A leucine on a helix, with other aliphatic side chains around it and a β-strand nearby, marks this site on sdz-33, an F-box associated domain-containing protein from Caenorhabditis elegans. The binder is a 119-residue nanobody. Every structure and every effect on binding described here comes from computational prediction, and none is measured.

Target sequence: MATVPFPILCLPDFVLQKSLKLMGVVEHLCLSILSKNIKQLIATLKGYPKCFSFKFVPFTSLTVVGERFKHFSFRFDIDESSQNANLRSYTDEGTYITLTVPGFTVKHWIEHVAYVLCRNNSIKLVLWEPNIDEVYEIVKDMRTVEVVIVSSEIQSCHLLKLFPSLRYLGVYKAPISAQILTYNLLHLEVKTKVTLNDILISNCSNFSISGNDVSDKELNFFMRSWIKGSNPRLTKFYIRNSLRVRDPYLETVLFQNIDYIETHKKIYWRTFEISRPDGTKADVMWDPLYNSYFNMTVQH

Starting nanobody: QVQLVESGGGLVQPGGSLRLSCAASGFTFSSSIMTWVRQAPGKGPEWIAVIHSGDSAVRVDSTKGRFTISRDNAKNTLYLQMTSLKPEDTALYYCAKGLPWAQHYNFYRGPGTQVTVSS

Residues are numbered sequentially along each chain, not by an antibody scheme. Each mutant is made from the running best and compared with it, beginning with the starting nanobody.

The first mutant is R59S, in CDR2, and its predicted binding is probably weaker. A long, positively charged side chain gives way to a small hydroxyl. Neither version is placed reliably on the target, so contacts cannot explain the difference. Arg59 stays in the binder.

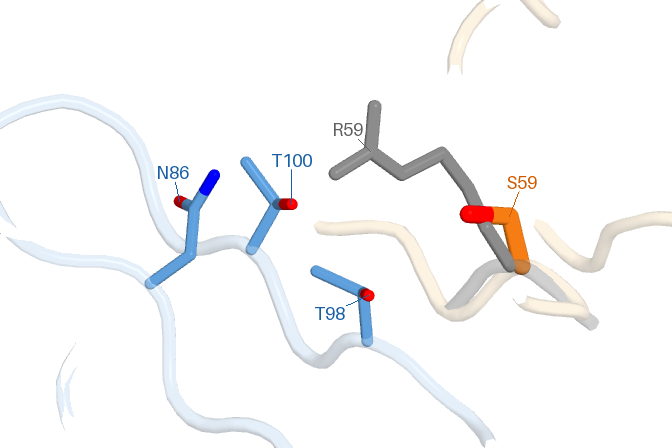
R59S near target Asn86, Thr98 and Thr100, with the old side chain in gray, the new one in orange and target residues in blue. These views use one predicted model apiece and draw its polar contacts as dashes; the description keeps to bonds found in a majority of the models.

L99N, in CDR3, probably reduces predicted binding. The edit swaps a hydrophobic side chain for a polar one of similar size. The binding mode is uncertain before and after, leaving no structural explanation, and the starting nanobody remains the running best.

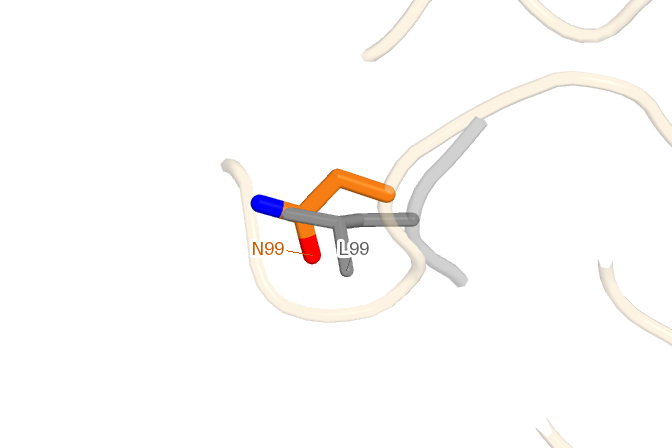
L99N, with the old binder overlaid on the new pose and no target residue close enough to draw.

With L99Y at the same position, predicted binding is stronger. The nanobody now takes up a defined position, with its Tyr99 against target Leu31 and Leu34. The aromatic ring plausibly covers these helical leucines better than the shorter leucine or asparagine can. This mutant becomes the running best.

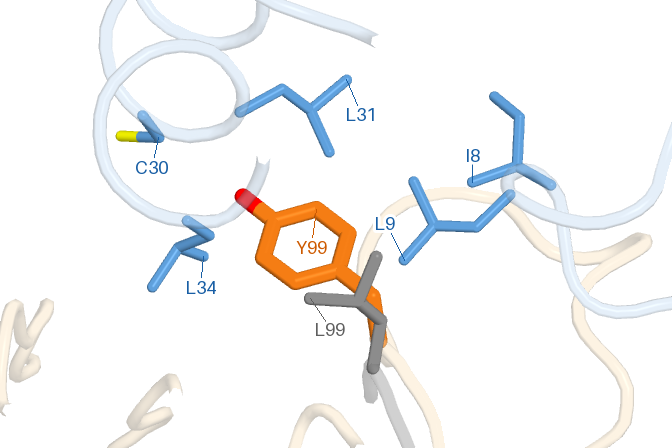
L99Y with target Ile8, Leu9, Cys30, Leu31 and Leu34.

V58N, in CDR2, makes predicted binding far weaker. In the running best, Val58 nestles among target Cys30, Ile33, Leu34 and Ile97, bridging the helix and the strand. With asparagine, the complex loses its defined arrangement. A likely reason is the cost of burying an amide among side chains that offer it little hydrogen bonding. The edit is dropped.

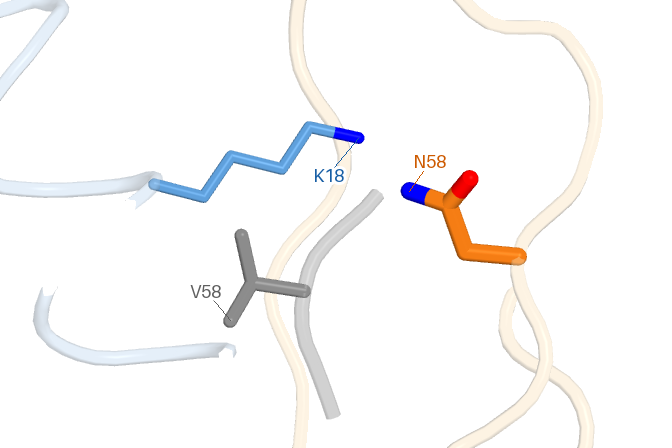
V58N near target Lys18, with the old binder superposed on the new pose.

V58Q also leaves predicted binding greatly reduced. Glutamine reaches farther than asparagine, but again no dependable interface replaces the valine's contacts. Both amides point to a hollow that prefers a compact, nonpolar occupant, and the binder keeps Val58.

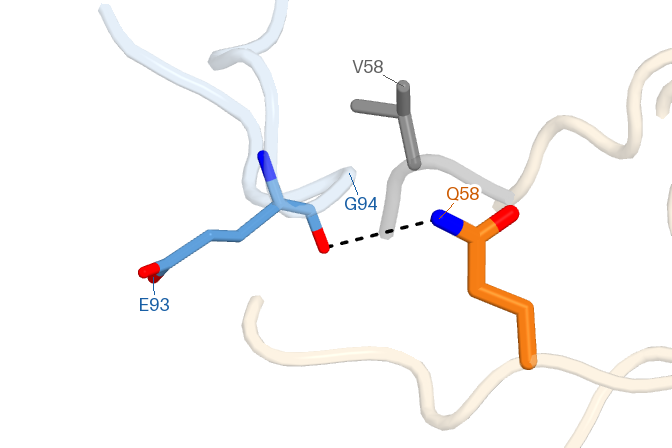
V58Q near target Glu93 and Gly94, with the old binder overlaid on the new pose.

Next is W101M, in CDR3, for which predicted binding is much weaker. Binder Trp101 rests on target Cys30, whereas the methionine mutant has no settled position. Since methionine is also hydrophobic, the broad, rigid shape of the indole seems to matter. The tryptophan is retained.

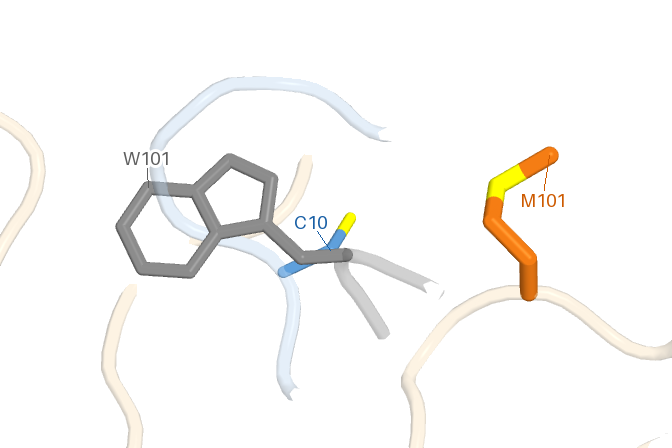
W101M near target Cys10, with the old binder superposed on the new pose.

H52F+N106V changes CDR2 and CDR3 together, and predicted binding is sharply reduced. Beforehand, binder His52 touches target Leu34 and hydrogen-bonds to its backbone, while binder Asn106 makes a main-chain hydrogen bond with target Phe6 and lies against target Pro7. Afterwards the placement is too uncertain to assign contacts. Phenylalanine cannot make the histidine's hydrogen bond, and a β-branched valine may alter the loop, but the two effects cannot be separated. Neither edit is kept.

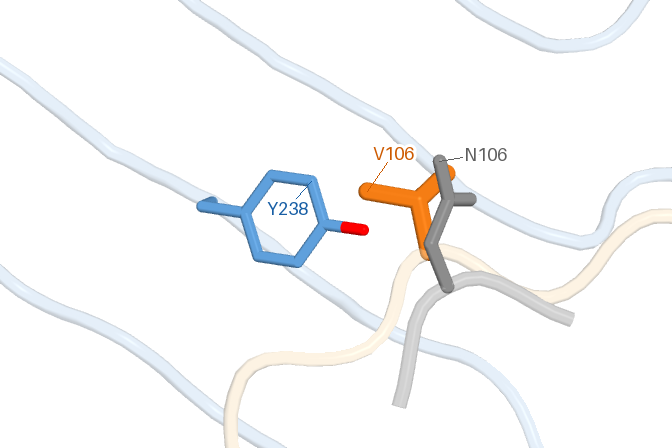
N106V near target Tyr238, with the old binder overlaid on the new pose.

H52S+N106M changes the same pair, and predicted binding is far stronger. Binder Ser52 still touches target Leu34, though without the hydrogen bond. Binder Met106 has no persistent partner, and binder Val60 loses its contact with target Thr95. These losses do not explain the gain. Perhaps a small residue at position 52 lets CDR2 sit more comfortably against the helix, although neither edit is tested alone. Both enter the running best.

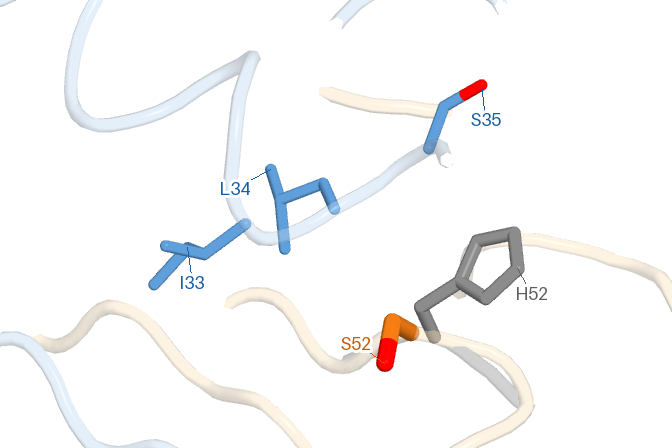
H52S with target Ile33, Leu34 and Ser35.

For D55W+A57T+Y99M, predicted binding is essentially unchanged. In CDR2, Asp55 only grazes target Thr100 and Pro102, and the much larger tryptophan merely brushes the proline. Binder Thr57 keeps the alanine's main-chain hydrogen bond to target Thr100. In CDR3, Met99 meets target Leu31 and Ile38, just as the tyrosine does in the running best, so a long nonpolar chain may be able to stand in for the ring. Binder Ser31, Ser32 and Ile33 also gain contact with target Phe6, with no net benefit. The running best stays as it is.

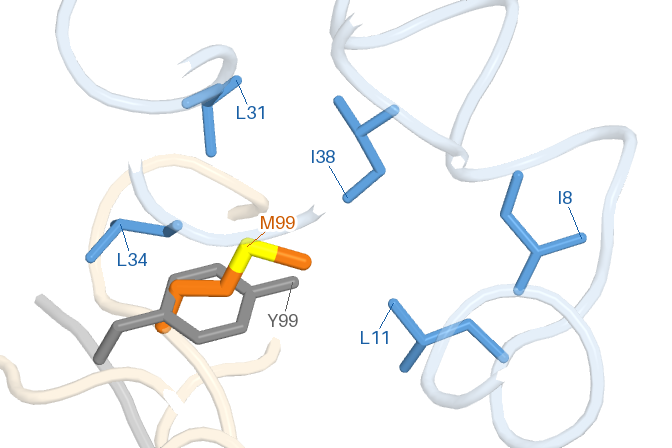
Y99M with target Ile8, Leu11, Leu31, Leu34 and Ile38.

S52F+A102W+Y108A gives much weaker predicted binding. Of the residues replaced, only Ser52 has a steady contact, with target Leu34; Ala102 and Tyr108 in CDR3 have none. The mutant no longer docks in a defined way. Phenylalanine at position 52 again accompanies a large loss, which suggests crowding against the helix, though either CDR3 edit could contribute. All three are discarded.

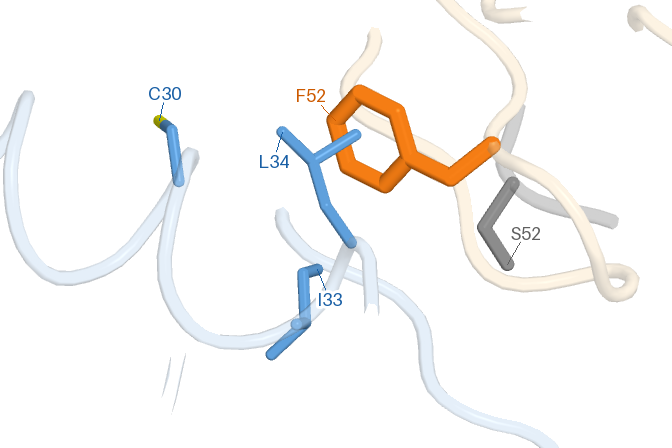
S52F with target Cys30, Ile33 and Leu34.

With A57T+A102F+F107D, predicted binding is slightly improved. Where binder Ala102 had no lasting contact, Phe102 reaches a hydrophobic cluster of target Leu16, Met23, Leu31 and Ile38. Binder Thr57 preserves the backbone bond to target Thr100, and Asp107 in CDR3 skims target Pro5, whereas the phenylalanine it replaces had no steady partner. Binder Tyr99 and Trp101 both pick up target Leu34. The added nonpolar packing is a plausible source of the small gain, but no edit is isolated. All three are carried forward.

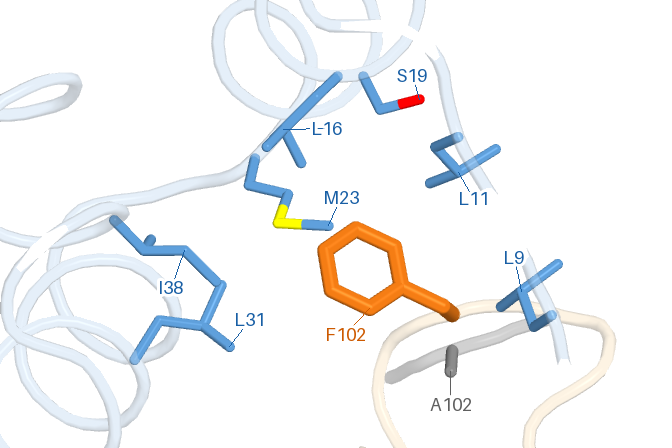
A102F with target Leu16, Ser19, Met23, Leu31 and Ile38.

H104L, in CDR3, leaves predicted binding about the same. Neither histidine nor leucine holds a contact with the target here. Elsewhere, binder Lys97 meets target Leu9, and binder Met106 touches target Ala2 and forms a backbone hydrogen bond with target Phe6. These additions near the target's N-terminus seem to count for little, and the edit is not adopted.

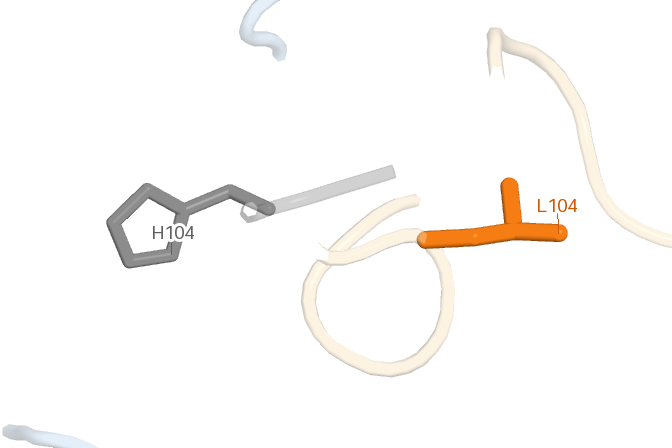
H104L, with the old binder superposed on the new pose and no target residue within drawing range.

For S52L+S56V+Y108V, predicted binding is greatly reduced. In the running best, Ser52 lies against target Leu34, and Tyr108 just reaches target Phe6. Binder Ser56 hydrogen-bonds to the backbone of target Ile33 and fits against that residue and target Val101. The mutant has no reliable binding mode. Replacing both CDR2 serines adds bulk and removes hydroxyls where the fit is probably close, although the loss cannot be pinned on one edit. The running best is retained.

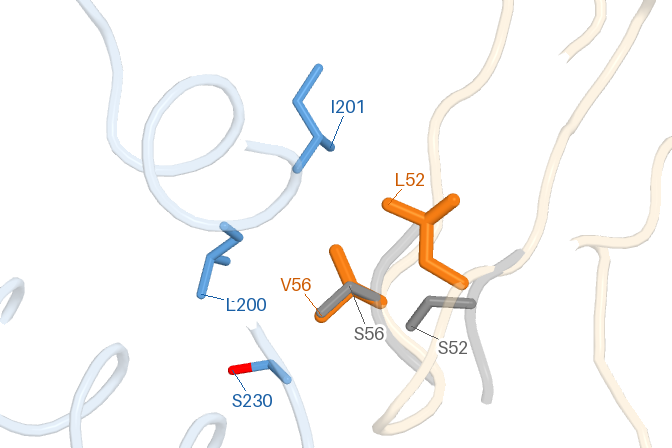
S56V and S52L near target Leu200, Ile201 and Ser230, with the old binder overlaid on the new pose.

Y108N has no appreciable effect on predicted binding. The tyrosine's faint contact with target Phe6 disappears. Binder Val60 and Gln103 gain contacts with target Thr95 and Thr3, respectively, and binder His104 hydrogen-bonds to the backbone of target Pro5. Meanwhile, packing is lost between binder Asp61 and target Tyr96, and between binder Phe102 and target Leu16. These shifts may offset one another, and the ring at position 108 appears dispensable. The edit is not carried forward.

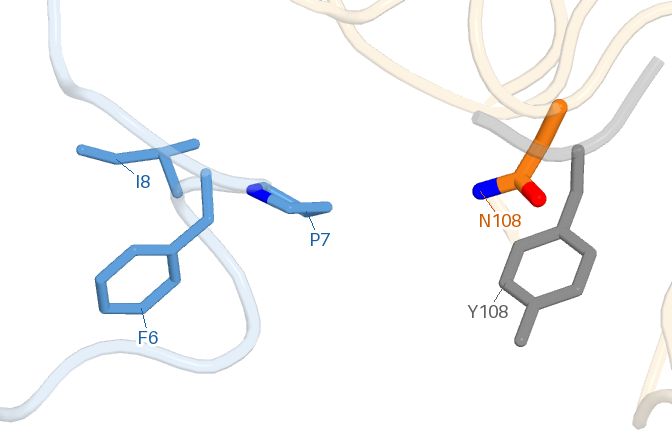
Y108N with target Phe6, Pro7 and Ile8.

The best design overall carries H52S+A57T+L99Y+A102F+N106M+F107D. Its predicted binding is far stronger than that of the starting nanobody, and its interface is modelled with confidence.

Final nanobody: QVQLVESGGGLVQPGGSLRLSCAASGFTFSSSIMTWVRQAPGKGPEWIAVISSGDSTVRVDSTKGRFTISRDNAKNTLYLQMTSLKPEDTALYYCAKGYPWFQHYMDYRGPGTQVTVSS

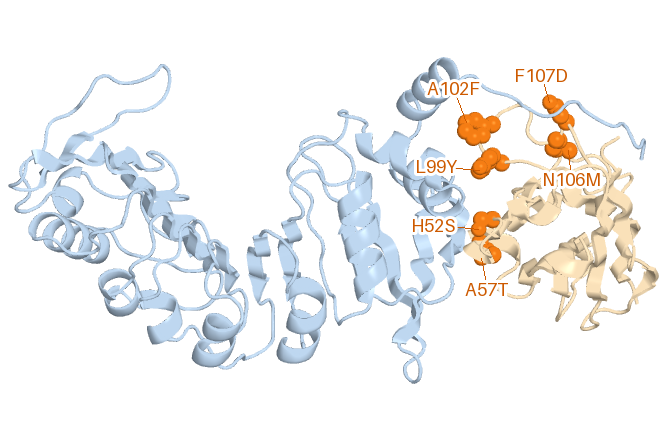
The whole final complex, with the target in pale blue, the binder in pale orange and the side chains that differ from the start as orange spheres.

The predictions favor a binder that covers the target's hydrophobic helical face and pairs with the neighboring strand. Target Leu34 is the hub, surrounded by binder Ile33, Val50, Ser52, Val58, Tyr99 and Trp101. Along the strand, binder Thr57, Arg59 and framework Asp61 make backbone hydrogen bonds to target Thr100, Thr98 and Tyr96, respectively, and the aspartate adds a salt bridge to target Arg88.

In CDR2, the favored pattern is a nonpolar valine at 58 with small serines at 52 and 56, although the evidence for the serines comes only from combined edits. Alanine and threonine both support the backbone pairing at 57. In CDR3, the predictions favor large hydrophobic side chains: tyrosine or perhaps methionine at 99, tryptophan at 101 and, more tentatively, phenylalanine at 102. Binder positions 55, 104 and 108 look more permissive, and extra contacts with the target's N-terminus bring no clear reward. The changes to avoid are amides at 58, methionine in place of the indole at 101, and probably bulky hydrophobic replacements for the two serines.